Interviewer: The target is phosphoribosylglycinamide formyltransferase from Campylobacterales, possibly a single domain of it: MVVKKLAVLFSGSGSNLEAILQKLHGKVFGETKIEVVLTLSNKADAGGIAKAAKFGLQSVILNHKDFASREEFDAALVREIEKSGAELTVLAGFMRILTPVFTSRVRAINLHPSLLPLFKGAHA

The starting nanobody, numbered sequentially along its chain, is: EVQLVESGGGLVQTGDSLRLSCAASGSLSDFLAAAWFRQAPGKQRELVARVIIDGTTNYADFAKVRFTISRDTAKQTVYLQMSSLRPEDTAVYYCAVKGLVNEYWGQGTQVTVSS

In silico complex, binder last:
């Protein structure tokens, strides 16, 4: 049994976060158990915070406005993700443009890929 | 392990409808997203439509009115319903599925729309 640890980042209502928690969190697929170990929002009023709480997850809140730069905010994101032990980060309505401080250090999937491609093989 | 197989393509006339199907073999219950792409000769592969885990869909501008993506999770199948087909829709259509670990692509199915 291998545990795959996820972080989920969101900014709003958390419909994708809720779907991930309902369909994936705590579930076993083959020899792999999926475990969400971090939920994180850049907005203290995001509806997804309450959705995560229903699954016993208290969200970390990092308000990007408390940081002097995008890079400083992204460094704080990386620190929280590393502290959580997450191996993969899911951007689930996370509405921040991420810098190389984040993208060079964190393996992430963006469910709303207006800024990052969801399917890497699409550009051949 | 997991293979995606497209079907439903073929030669049709302008104005016709087609339904493309993409069936997954093996277990695929960790879906994050599914999509249809197309590639015409000499062009880059382009998104047609996608659906993500909460049911939200997105469509390319050319597809917004005429095409519908859907997913049957129990059958592990993704559909693209195409209506009012035009010669410029002629392309190989590929389905793709994004899981937590892996990204899967089908081999493609040809759609040819004659005038």

Designer: All structures and outcomes here are computed predictions, untested by experiment.

Interviewer: The first trial changes the binder with D30M and L32G in CDR1 and R50K in CDR2. Is that harmful or helpful?

Designer: Very harmful, apparently: the prediction finds no reliable binding position. In the starting design, D30 only grazes the target's L24 and F29, while L32 rests against its I109 and L111, and R50 against its P113. Glycine removes a hydrophobic side chain, a plausible cost, though any of the changes could be responsible.

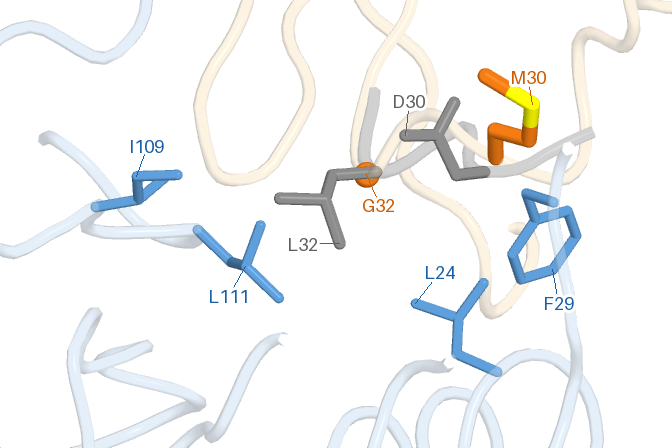
L32G and D30M laid onto the earlier pose, with old side chains gray, new ones orange and target residues L24, F29, I109 and L111 blue. Throughout, dashed lines are the polar contacts of just the one model drawn; the discussion ignores those that don't recur across predictions.

Interviewer: Does a variant with S29N and D54W outperform the starting design?

Designer: No, it is predicted to do far worse, with no dependable placement. The binder's S29 lies against the target's F29, and D54 hydrogen-bonds to the target's helical S15 and N16. Bulky tryptophan probably fits that polar spot poorly, but its effect isn't isolated.

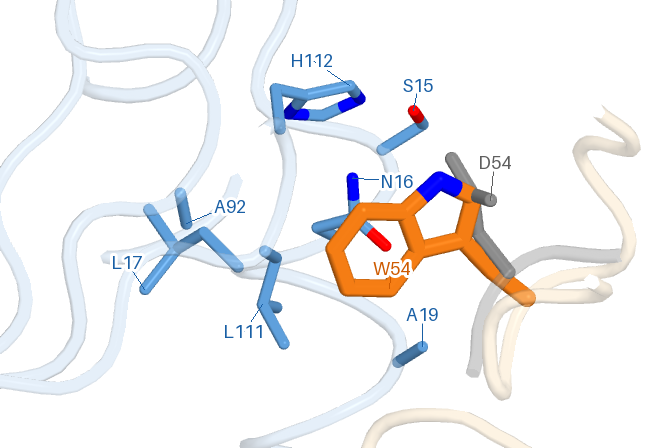
D54W laid onto the earlier pose, near target S15, N16 and A19.

Interviewer: How do S29G, A33G and the CDR3 change K98R affect affinity?

Designer: They probably lower it greatly, and the modelled pose becomes uncertain. The binder's A33 normally meets target L118 and F119, while K98 contacts I109 and F119 and hydrogen-bonds to the L118 backbone. The glycines may loosen CDR1, or arginine's broader tip may fit badly.

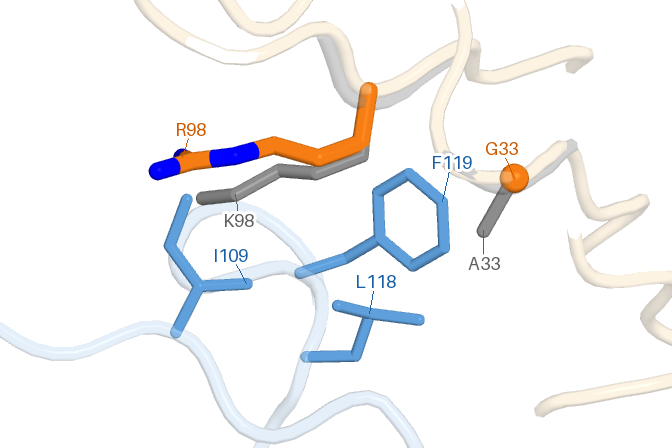
K98R and A33G laid onto the earlier pose, beside target I109, L118 and F119.

Interviewer: Would L32W, A34M and L100M help or hurt?

Designer: Hurt badly, according to the prediction, which gives no trustworthy complex. The binder's L100 sits in a hydrophobic patch formed by target L6, L24, I34 and L88, and its A34 just brushes target F119. Methionine keeps position 100 hydrophobic, but the larger residues at 32 and 34 may cause crowding.

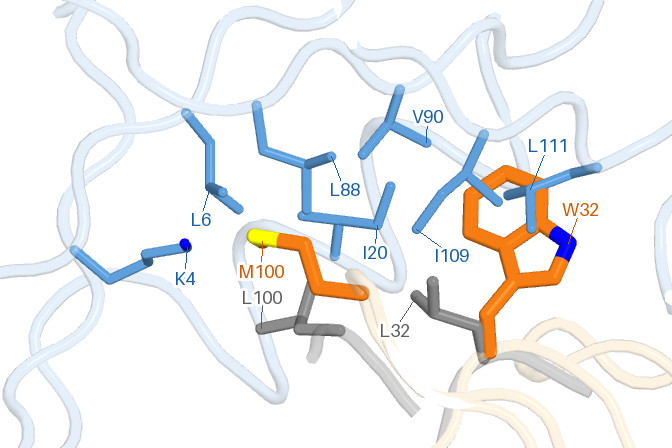
L100M and L32W laid onto the earlier pose, among target L6, I20, L88, I109 and L111.

Interviewer: Is it correct that A34P, L100R and V101L give a better binder?

Designer: No, the prediction is far poorer, again without a settled pose. The binder's V101 only skims target K4 and R107, so it has little contact to lose. Likelier problems are arginine's charge in the hydrophobic patch and proline's constraint on the backbone.

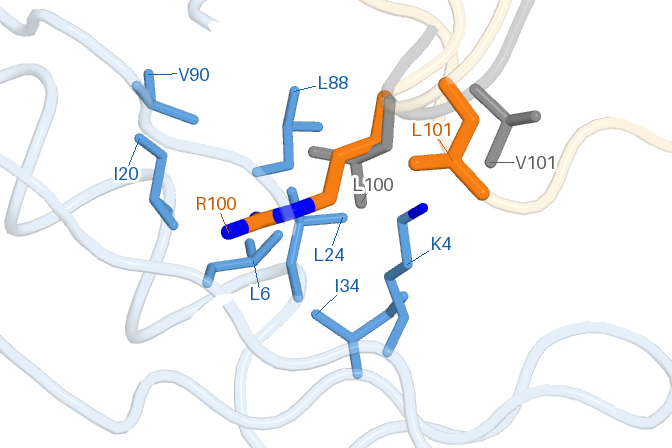
L100R and V101L laid onto the earlier pose, near target K4, L6, L24, I34 and L88.

Interviewer: What do D54H and V97W do to affinity?

Designer: They probably reduce it sharply, leaving no convincing placement. Histidine replaces the carboxylate facing target S15 and N16. Tryptophan replaces a valine that hardly reaches target F119, and its bulk could disturb the base of CDR3.

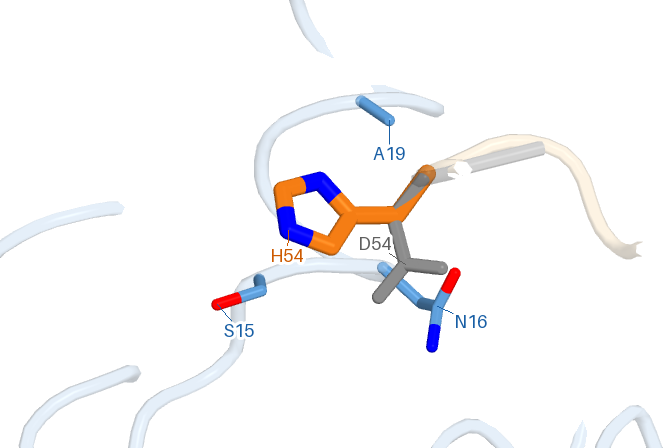
D54H beside target S15, N16 and A19.

Interviewer: Are S29H, D30G and I52L harmful or helpful?

Designer: Helpful, apparently, so this predicted improvement becomes the working design. The binder's H29 still lies against target F29, and G30 remains peripheral. L52 keeps light contact with target N16 and L111 and now brushes L118. Nearby, the binder's L32 gains target I20, and R50 hydrogen-bonds to the target's L111 backbone. The loops may be seating better, though no single change can take the credit.

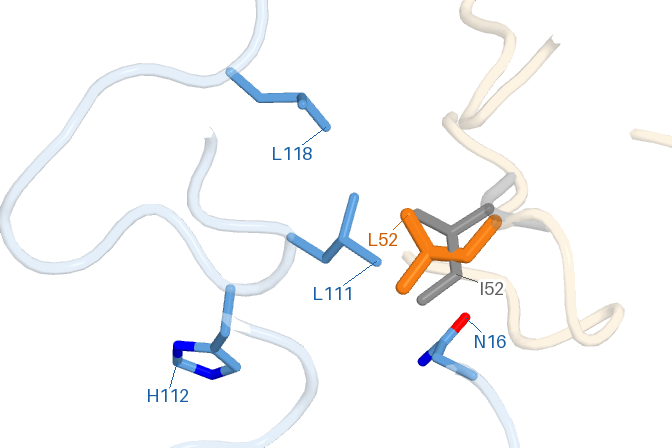
I52L near target N16, L111, H112 and L118.

Interviewer: Does adding A33L, I53P and L100I outperform the working design?

Designer: No, it is predicted to fall far short, with no reliable pose. The binder's I53 lies along the target helix at N16, A19, I20, K23 and L24, and its backbone hydrogen-bonds to K23. Proline could distort that arrangement. Leucine at 33 might also crowd target F119, and isoleucine reshapes the side chain in the hydrophobic patch.

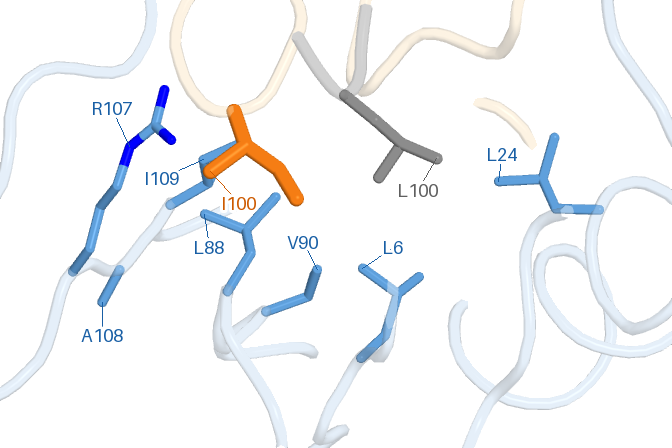
L100I laid onto the earlier pose, near target L6, L24, L88 and I109.

Interviewer: How do S27R in CDR1 and L100V change affinity?

Designer: They probably raise it, and both join the working design. The binder's R27 reaches target F29, where serine made no lasting contact. V100 keeps target L6 and I34, trading L24 and L88 for K4, while the binder's L32 loses target I109. A shorter hydrophobic residue seems acceptable at 100, although the gain could come from arginine.

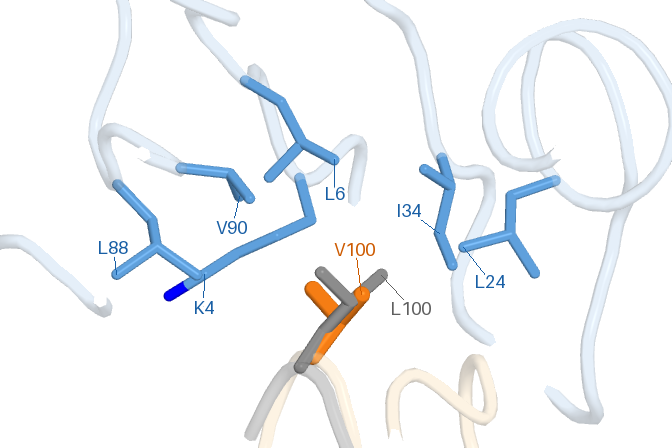
L100V among target K4, L6, L24, I34 and L88.

Interviewer: Is the combination of F31V, A33S and L52I good or bad for binding?

Designer: Bad, by prediction, so it is dropped. The binder's position 31 grazes target L24 either way, S33 loses alanine's light touch on L118 and F119, and I52 exchanges N16 for H112. The pose shifts, separating the binder's R27 from target F29, and its framework residue F37 and nearby A35 from target F119. Losing those aromatic contacts may explain the decline.

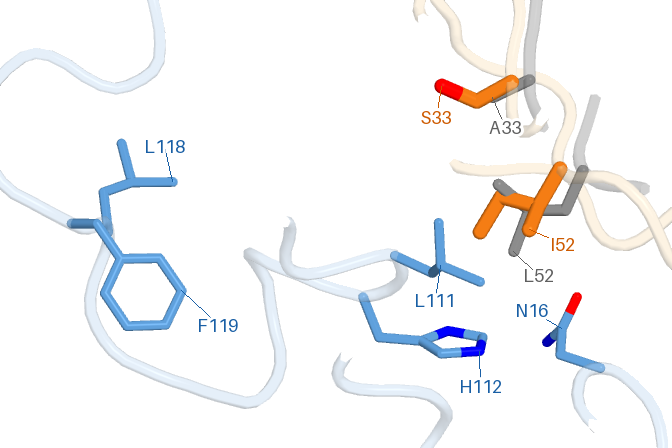
L52I and A33S near target N16, L111, H112, L118 and F119.

Interviewer: Do R27K, L32Y and I53G beat the working design?

Designer: No, they are predicted to be much worse, and the binder's position becomes uncertain. Lysine keeps the charge at 27, but tyrosine brings a bigger, more polar group to the leucine site facing target I20. Glycine removes the side chain lying along that same helix, plausibly a serious loss.

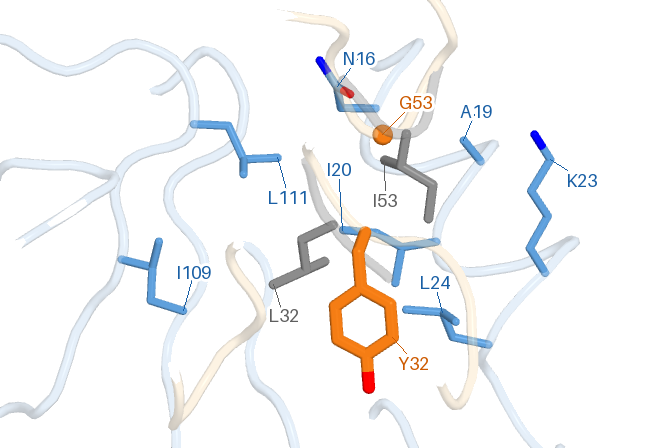
I53G and L32Y laid onto the earlier pose, near target A19, I20, K23, L24 and L111.

Interviewer: How is affinity affected by G30D and D54K?

Designer: It probably drops steeply. The binder's K54 still touches target S15 and N16, but without aspartate's hydrogen bonds. D30 only grazes target L24. The binder's R27 leaves target F29, and H29 loses a hydrogen bond to that residue's backbone. New contacts with target I109 and K120 apparently don't compensate.

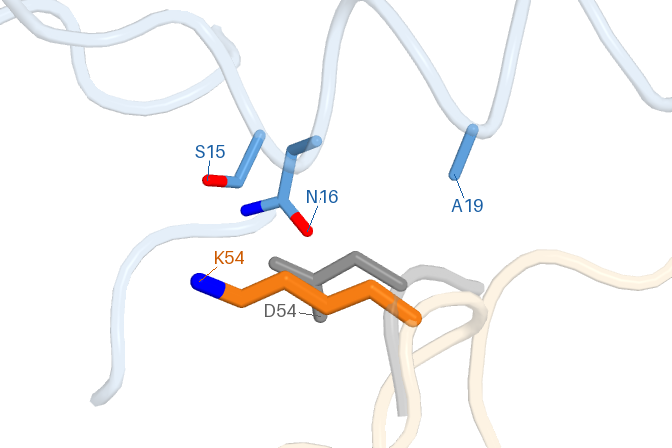
D54K beside target S15, N16 and A19.

Interviewer: Are G30K and I53M a help or a harm?

Designer: A large harm, the prediction suggests. The binder's M53 retains target A19, I20, K23 and L24, but loses N16 and the backbone hydrogen bond to K23. K30 now rests on target F29, while the binder's R27 and H29 both leave it. Hydrophobicity alone may not suffice at 53, or lysine may be disrupting CDR1.

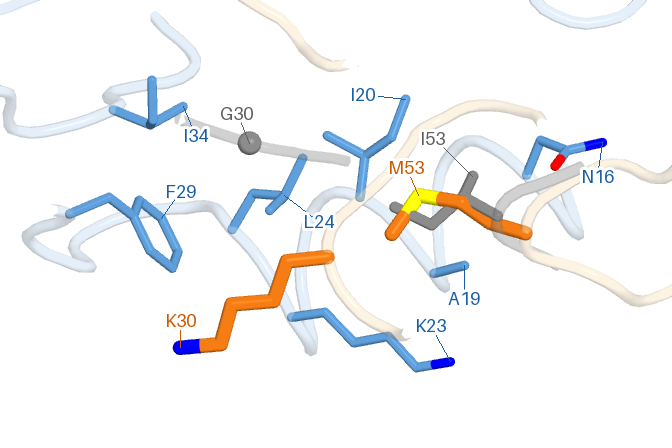
I53M and G30K near target A19, I20, K23, L24 and F29.

Interviewer: Would I be correct that L32A, R50Y and V100I outperform the working design?

Designer: No, they are predicted to underperform by a wide margin. The binder's A32 meets target L111 instead of I20. Y50 keeps target P113, hydrogen-bonds to its backbone and adds L115 and L118. I100 keeps L6, swapping K4 and I34 for L24 and L88. The binder's R27 and L52 lose target F29 and N16, but given the gains, the contacts don't readily explain so large a fall.

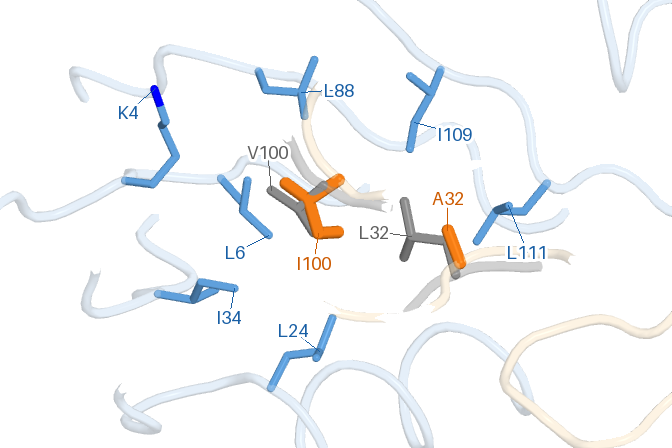
V100I and L32A among target L6, L24, I34, L88 and L111.

Interviewer: What happens to affinity with R27N, H29S and the CDR3 change E103D?

Designer: It probably rises, and all three enter the working design. Yet the binder's N27 leaves target F29, and S29 gives up histidine's hydrogen bonds to target T32 and the F29 backbone. D103 loses glutamate's contact with target F119 and its bonds to the K120 and G121 backbone. The binder's K98 does regain a hydrogen bond to the target's L118 backbone. That hardly explains the result, but the lost contacts seem dispensable.

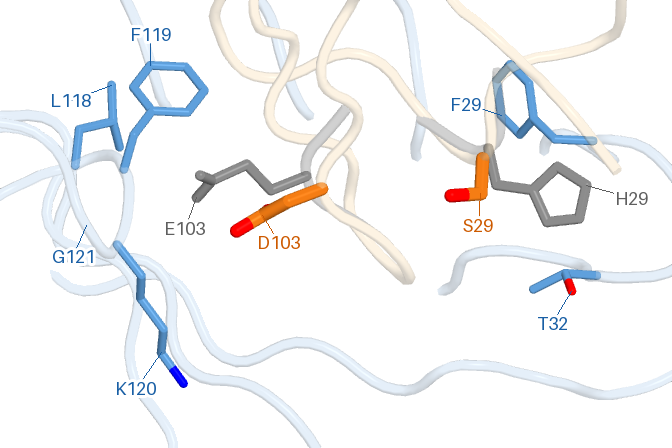
H29S and E103D near target F29, T32, F119, K120 and G121.

Interviewer: Are A33M and V100A harmful or helpful?

Designer: Harmful, apparently, as predicted binding weakens. The binder's M33 contacts target L111 and F119 instead of L118, and R50's hydrogen bond moves from the target's L111 backbone to that of H112. A100 only skims the patch where valine met target K4, L6 and I34. Alanine may be too small there, though methionine could share the blame.

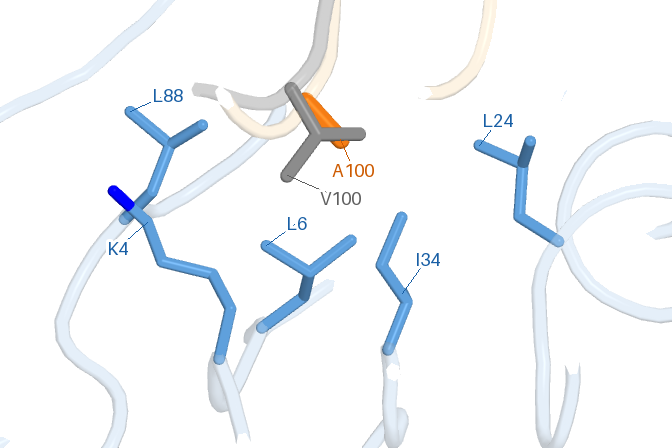
V100A near target K4, L6, L24, I34 and L88.

Interviewer: Does a variant with A35P, D54E and A96I outperform the working design?

Designer: No, its predicted binding is far weaker. The binder's P35 still meets target F119, but I96 loses alanine's contact with it. E54 keeps the charge and a hydrogen bond to target N16, yet loses the bond to S15 and its own backbone bond to N16. The binder's K98 also loses its bond to target L118. Extra length at 54 and bulk at 96 may both fit poorly.

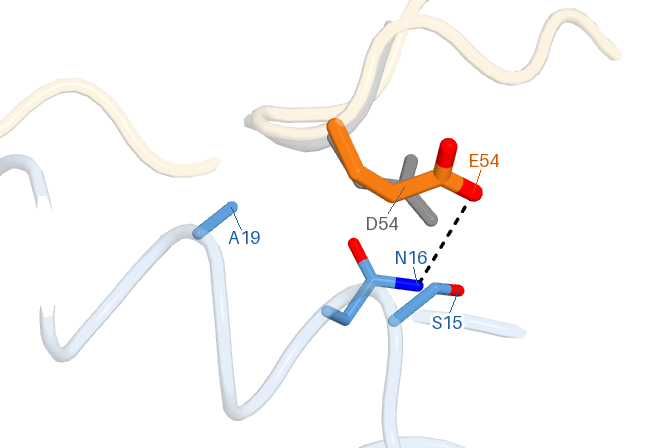
D54E beside target S15, N16 and A19.

Interviewer: Which design comes out best overall?

Designer: The one carrying S27N, D30G, I52L, L100V and E103D, with serine restored at 29. It is predicted to bind far better than the start, through a confidently modelled interface: EVQLVESGGGLVQTGDSLRLSCAASGNLSGFLAAAWFRQAPGKQRELVARVLIDGTTNYADFAKVRFTISRDTAKQTVYLQMSSLRPEDTAVYYCAVKGVVNDYWGQGTQVTVSS

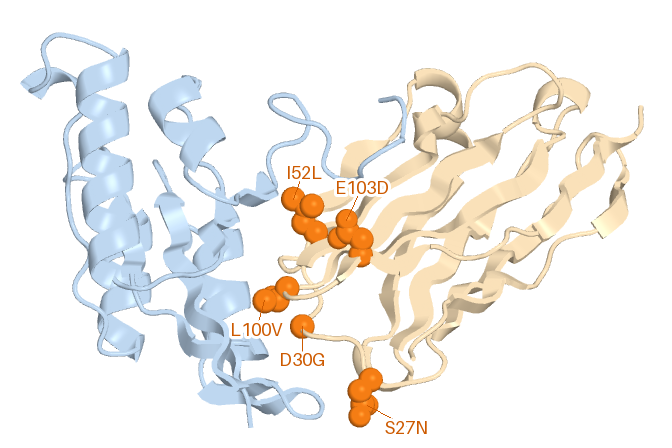
The final complex, with the target pale blue, the binder pale orange and side chains that differ from the start as orange spheres.

Interviewer: So what does this target want from a binder?

Designer: Against its helix, the predictions favor leucines at binder positions 32 and 52, isoleucine at 53 along A19, I20, K23 and L24, and a short aspartate at 54 hydrogen-bonding to S15 and N16. Against its strands at K4, L6 and I34, they favor a compact hydrophobic residue such as valine at 100.

Along the target's loop, they favor small alanines at binder positions 33, 35 and 96, with aromatic F37, around L118 and F119. The binder's R50 and K98 supply long side chains that hydrogen-bond to the target backbone at L111 and L118. Framework residues Q44, L47 and W105 extend the interface to target H123, A124 and A122.

Changes always came in groups, so the cautions are inferences. The predictions argue against replacing the binder's I53 or D54, adding bulk or proline around target F119, and putting a charge or a very small residue at binder position 100. Nor do they reward extra contacts for their own sake, since the best design makes little use of positions 27, 29 and 103.